# Antibody Fv substitutions at the TusA interface

The target is the sulfurtransferase TusA.

Target sequence: MEREIGKPDLEFDARGMKCPMPVIKARKYLDQLKTGQILLILADDPGAKKDFPAFCSQTGHELIASQEENGVFKFYIRKR

Starting Fv, numbered sequentially along each chain: VH: QVQLQQSGPRLVRPSQTLSLTCAISGDSITNYLSGWSWIRQSPSRGLEWLGRTYNVTSWKNDYAVSVKSRITVNPDTSRNQFTLQLNSVTPEDTALYYCARDRFSDSEPNSVTLDYWGQGTLVTVSS VL: QSALTQPASVSGSPGQSITISCTGTSSDGGRLGVVNWYQQHPDKAPKVLLYEDNKRASGVSSRFSGSKSGNTASLTISGLQAEDQADYHCSSGPDPTVTVFGGGTKLTVL

All structures and effects on binding described here are computed, not measured.

## Variant 1

Changing H:tyrosine 54 to phenylalanine raises predicted affinity (H: and L: mark the antibody's heavy and light chains; target residues have no prefix). This CDR-H2 ring keeps its contact with Pro20 and now also meets Cys19, suggesting that this nonpolar patch suits a ring without a hydroxyl. Elsewhere, H:Lys60 reaches Cys19, H:Thr57 gains a backbone hydrogen bond to Gln58, and H:Leu33 replaces H:Val56 against Ile24. This variant becomes the parent.

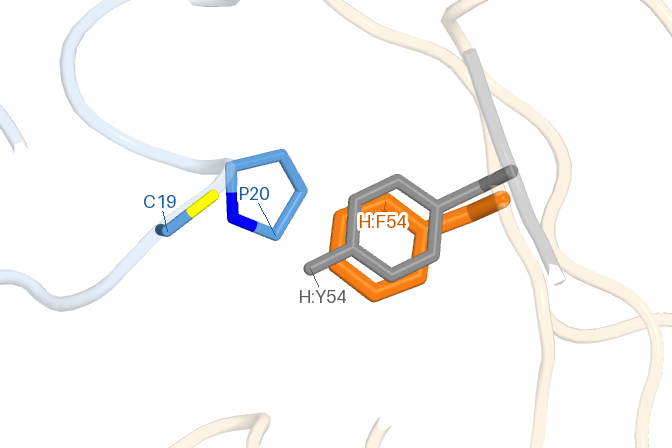
H:tyrosine 54 to phenylalanine beside Cys19 and Pro20, with the old side chain gray, the new one orange and target residues blue. These views use one predicted model apiece and draw its polar contacts as dashes; some don't hold up in repeat predictions, and the text doesn't count them.

## Variant 2

Substituting H:threonine 57 to valine weakens the modelled interaction, so the parent stays. Valine preserves the packing against Val23, Asp51, Ala54 and Phe55 and the backbone bond to Gln58, but loses threonine's hydrogen bond to Asp51. Because the side chains are similar in shape, the missing hydroxyl is the likely cause.

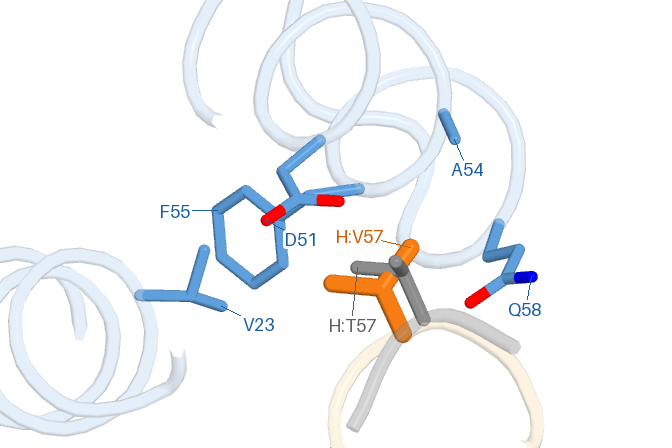
H:threonine 57 to valine, with Val23, Asp51, Ala54, Phe55 and Gln58.

## Variant 3

In CDR-H3, H:asparagine 110 to phenylalanine with H:serine 111 to tyrosine is predicted to be severely damaging. H:Phe110 trades hydrogen bonds to the Gly16 and Lys18 backbone for packing against Pro20 and Met21, while H:Tyr111 finds no stable partner. Neighboring loop residues lose contacts with Met17, Met21 and Lys25, suggesting that the rings displace the loop.

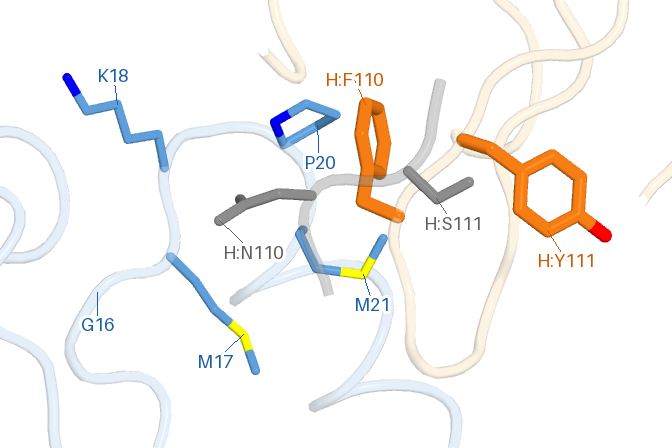
H:asparagine 110 to phenylalanine and H:serine 111 to tyrosine, near Gly16, Lys18, Pro20 and Met21.

## Variant 4

With H:lysine 60 to leucine and H:serine 105 to glycine, predicted affinity is much lower. The complex cannot be modelled reliably, leaving the new contacts unknown. Leucine cannot form the parent's salt bridge from CDR-H2 to Asp51, and glycine may loosen CDR-H3, so either could contribute.

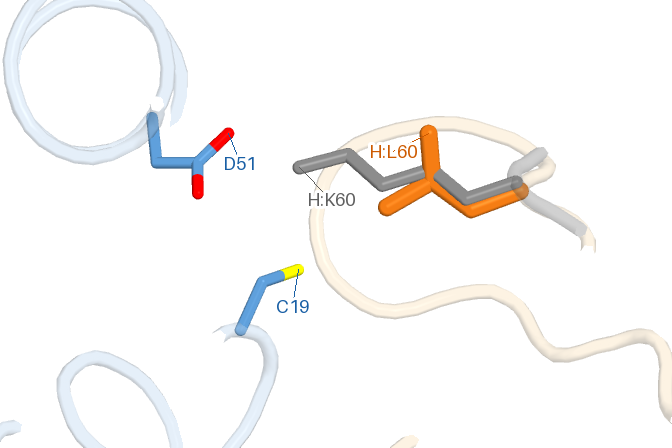
H:lysine 60 to leucine, with Cys19 and Asp51.

## Variant 5

Combining H:valine 112 to tryptophan with L:proline 96 to isoleucine is predicted to destabilize the complex greatly. H:Val112 only grazes Met21, whereas tryptophan lies against Pro20. In CDR-L3, L:Ile96 keeps Met21 but exchanges Lys18 for Pro20. CDR-H3 loses its Met17 contact and hydrogen bonds to Gly16 and Lys25, and a new salt bridge from H:Glu108 to Lys25 apparently fails to compensate.

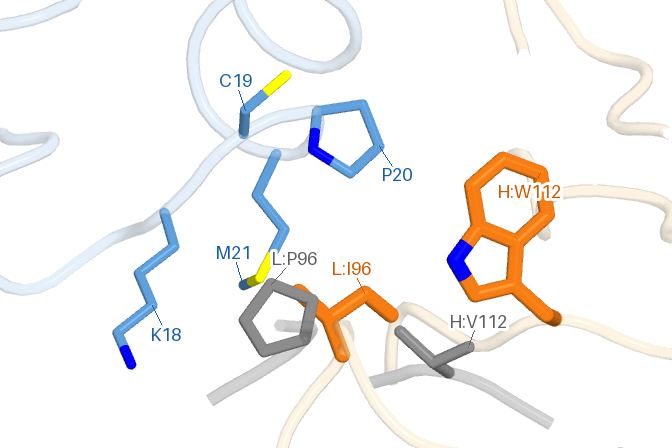
H:valine 112 to tryptophan and L:proline 96 to isoleucine, beside Lys18 through Met21.

## Variant 6

The pairing of H:serine 111 to isoleucine and L:aspartate 95 to glutamate makes the modelled interaction far weaker. H:Ile111, like serine, hardly reaches Met21. Glutamate keeps aspartate's charge but loses its contact with Lys18, and H:Leu33 leaves Ile24. Side-chain length may matter beside Lys18, although neither substitution is tested alone.

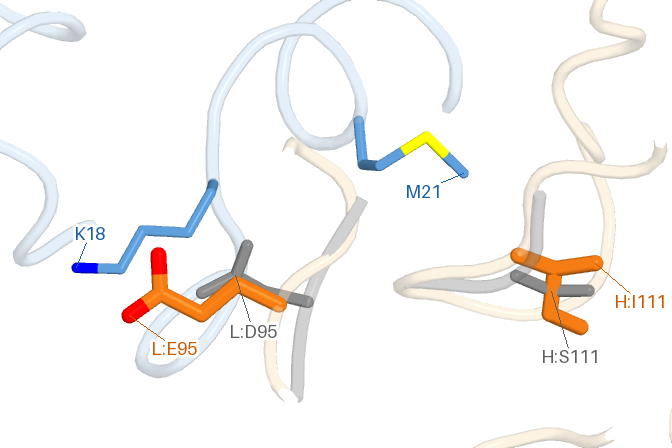
H:serine 111 to isoleucine and L:aspartate 95 to glutamate, with Lys18 and Met21.

## Variant 7

Changing H:lysine 60 to methionine and H:phenylalanine 104 to tryptophan lowers predicted affinity sharply. Methionine still touches Cys19 but has no charge to pair with Asp51. In CDR-H3, tryptophan retains Pro20, Met21 and Ile24, while surrounding contacts shift, including the loss of H:Phe54 against Cys19. Both the missing salt bridge and the larger ring are plausible causes.

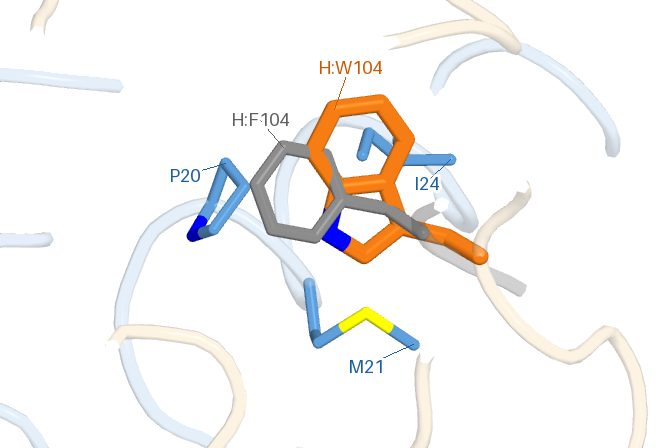
H:phenylalanine 104 to tryptophan, with Pro20, Met21 and Ile24.

## Variant 8

Together, H:phenylalanine 104 to serine and H:serine 105 to tyrosine are predicted to be highly damaging. No dependable binding geometry emerges. A small, polar serine probably cannot cover Pro20, Met21 and Ile24 as phenylalanine does, and the adjacent new ring does not appear to replace it.

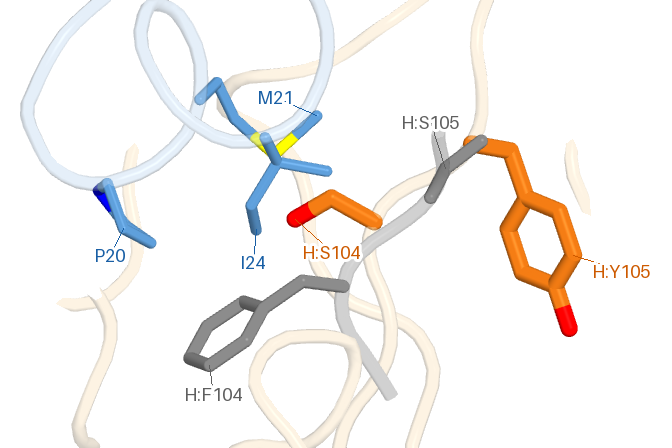
H:phenylalanine 104 to serine and H:serine 105 to tyrosine, near Pro20, Met21 and Ile24.

## Variant 9

When H:valine 56 to phenylalanine accompanies H:serine 105 to leucine, the modelled interaction gets much weaker. In the parent, H:Val56 rests against Pro20 and Val23, while H:Ser105 skims Met21 and Ile24. Larger side chains might crowd these sites, but the antibody's placement is too uncertain to tell.

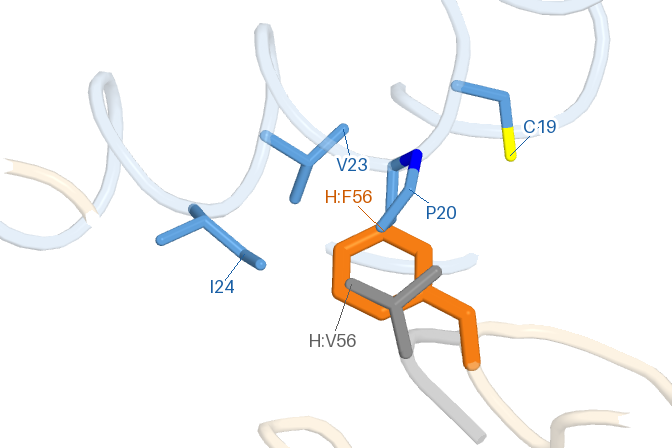
H:valine 56 to phenylalanine, with Cys19, Pro20, Val23 and Ile24.

## Variant 10

Substituting both H:phenylalanine 54 and H:valine 56 to tryptophan is predicted to destabilize the complex severely. Both parent residues contact Pro20, where there may be too little room for two indole rings. Again, no trustworthy structure is available to check this inference.

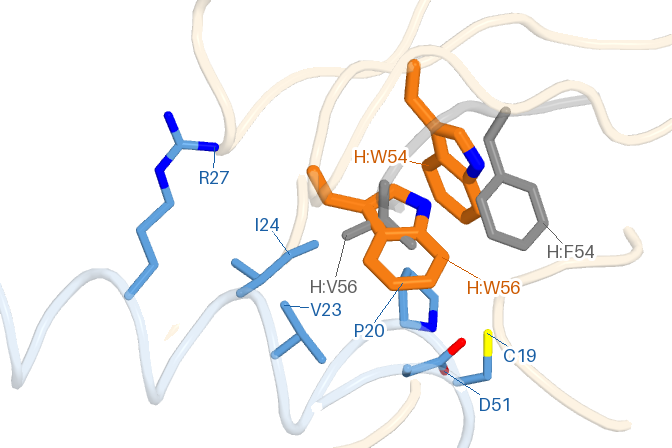
H:phenylalanine 54 and H:valine 56 to tryptophan, near Cys19, Pro20, Val23 and Ile24.

## Variant 11

For H:asparagine 110 to tyrosine alone, predicted affinity is lower. The ring touches Met21 but gives up the hydrogen bonds to the Gly16 and Lys18 backbone. H:Pro109 also loses Met17, and L:Asp95 loses Lys18. As with phenylalanine here, an aromatic side chain seems to disturb its neighbors' fit.

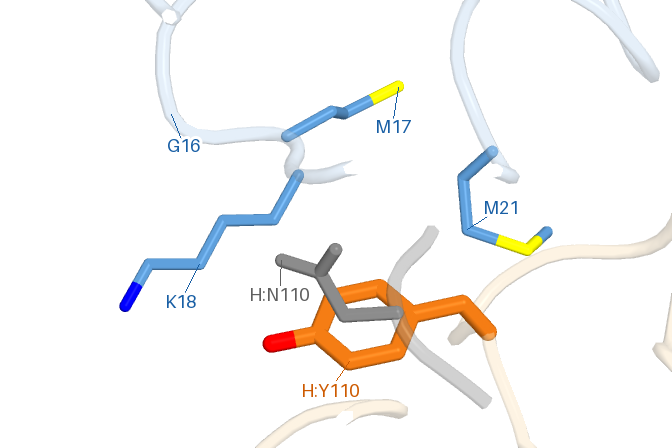
H:asparagine 110 to tyrosine, with Gly16, Met17, Lys18 and Met21.

## Variant 12

The single substitution H:phenylalanine 104 to methionine greatly weakens the modelled interaction. Methionine still reaches Pro20, Met21 and Ile24, so the contacts do not explain the drop. A rigid, flat ring may fit this surface more closely than a flexible chain.

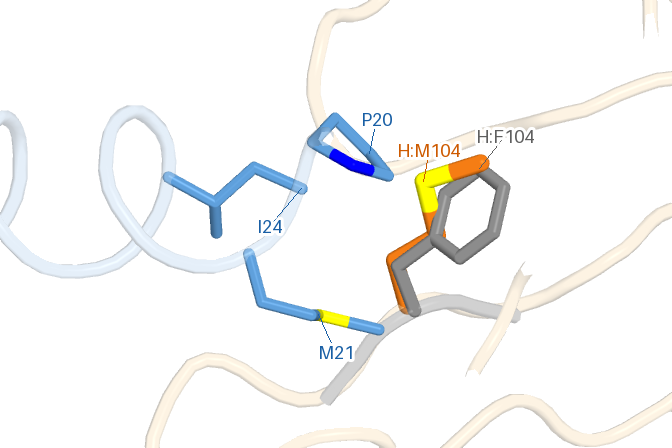
H:phenylalanine 104 to methionine, with Pro20, Met21 and Ile24.

## Variant 13

With H:phenylalanine 104 to valine and L:aspartate 95 to asparagine, predicted affinity falls steeply. The shorter valine misses Pro20, and the uncharged asparagine no longer holds Lys18. Nearby packing against Cys19 and Val23 also diminishes. These losses probably outweigh a new backbone hydrogen bond from H:Ser105 to Lys25. Variant 1 remains the parent.

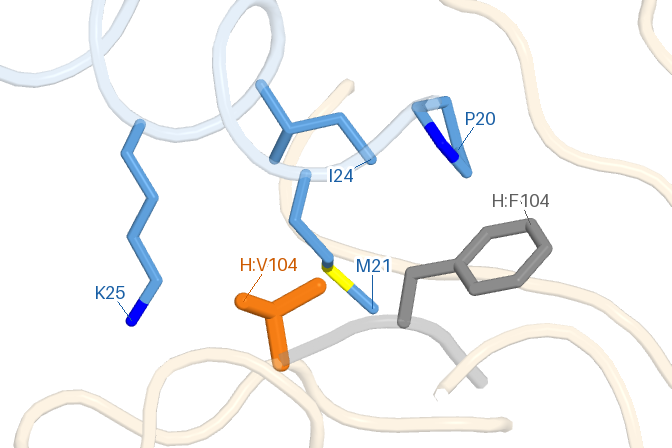
H:phenylalanine 104 to valine, with Pro20, Met21, Ile24 and Lys25.

## Variant 14

Pairing H:valine 56 to isoleucine with H:phenylalanine 104 to tyrosine is predicted to be advantageous, and both are carried forward. H:Ile56 keeps Pro20 and Val23, and H:Tyr104 keeps Pro20, Met21 and Ile24, while H:Thr57 loses Val23. No new contact accounts for the gain. Modest enlargement that preserves each side chain's character may improve the fit, but the two contributions cannot be separated.

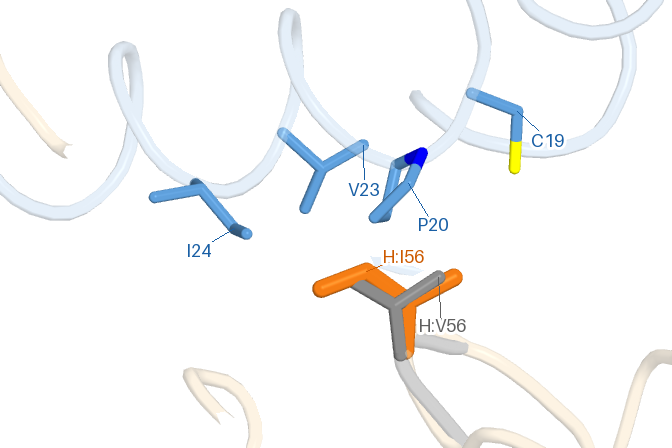
H:valine 56 to isoleucine, with Cys19, Pro20, Val23 and Ile24.

## Variant 15

Adding H:proline 109 to phenylalanine and L:proline 96 to valine is predicted to stabilize the complex relative to the new parent, and both are retained. H:Phe109 exchanges the Met17 contact for a backbone hydrogen bond to Lys25. L:Val96 keeps Lys18 and Met21, and L:Thr97 now also meets Lys18. H:Asn110 loses its hydrogen bonds to Gly16 and Lys18, which therefore appear dispensable in this setting. Removing the prolines may let the loops settle differently, though neither change is isolated.

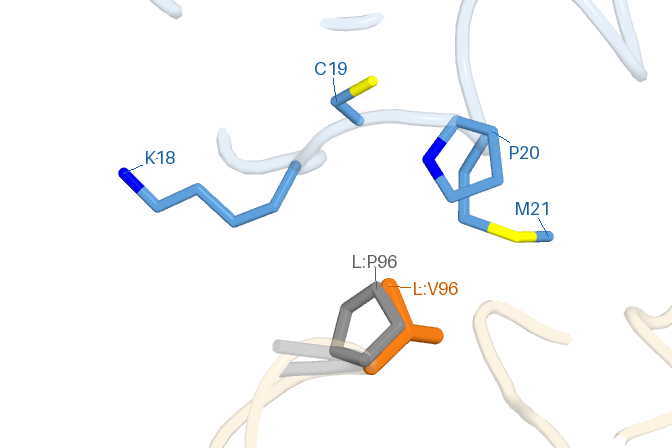
L:proline 96 to valine, beside Lys18 through Met21.

## Final design and predicted preferences

Variant 15 ranks best, with much higher predicted affinity than the starting Fv. It carries H:Phe54, H:Ile56, H:Tyr104, H:Phe109 and L:Val96.

Final sequence: VH: QVQLQQSGPRLVRPSQTLSLTCAISGDSITNYLSGWSWIRQSPSRGLEWLGRTFNITSWKNDYAVSVKSRITVNPDTSRNQFTLQLNSVTPEDTALYYCARDRYSDSEFNSVTLDYWGQGTLVTVSS VL: QSALTQPASVSGSPGQSITISCTGTSSDGGRLGVVNWYQQHPDKAPKVLLYEDNKRASGVSSRFSGSKSGNTASLTISGLQAEDQADYHCSSGPDVTVTVFGGGTKLTVL

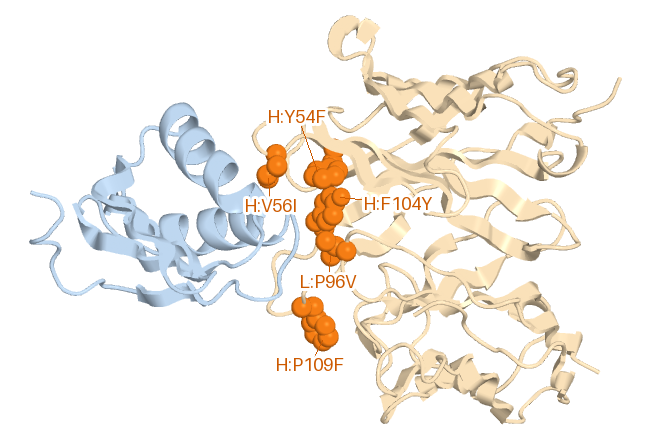
The final complex, with TusA pale blue, the Fv pale orange and side chains that differ from the start as orange spheres.

The predictions favor closely fitted nonpolar packing over the target's Cys19, Pro20, Met21, Val23 and Ile24. The preferred residues are phenylalanine at H:54, a branched aliphatic residue at H:56, and tyrosine or phenylalanine at H:104, supported by H:Tyr32 and H:Leu33 against Ile24. Beside this patch, the models favor a hydroxyl at H:57 and probably a positive charge at H:60, both directed at Asp51. In the best-ranked arrangement, L:Asp95, L:Val96 and L:Thr97 meet Lys18, and CDR-H3 makes backbone hydrogen bonds to Lys25 and Lys28.

The predictions disfavor nonaromatic residues at H:104, aromatic residues at H:110 and loss of the polar partners of Asp51. Large rings at H:56, tryptophan at H:54, H:104 or H:112, and replacements for L:Asp95 also appear unfavorable, although that evidence comes only from paired substitutions.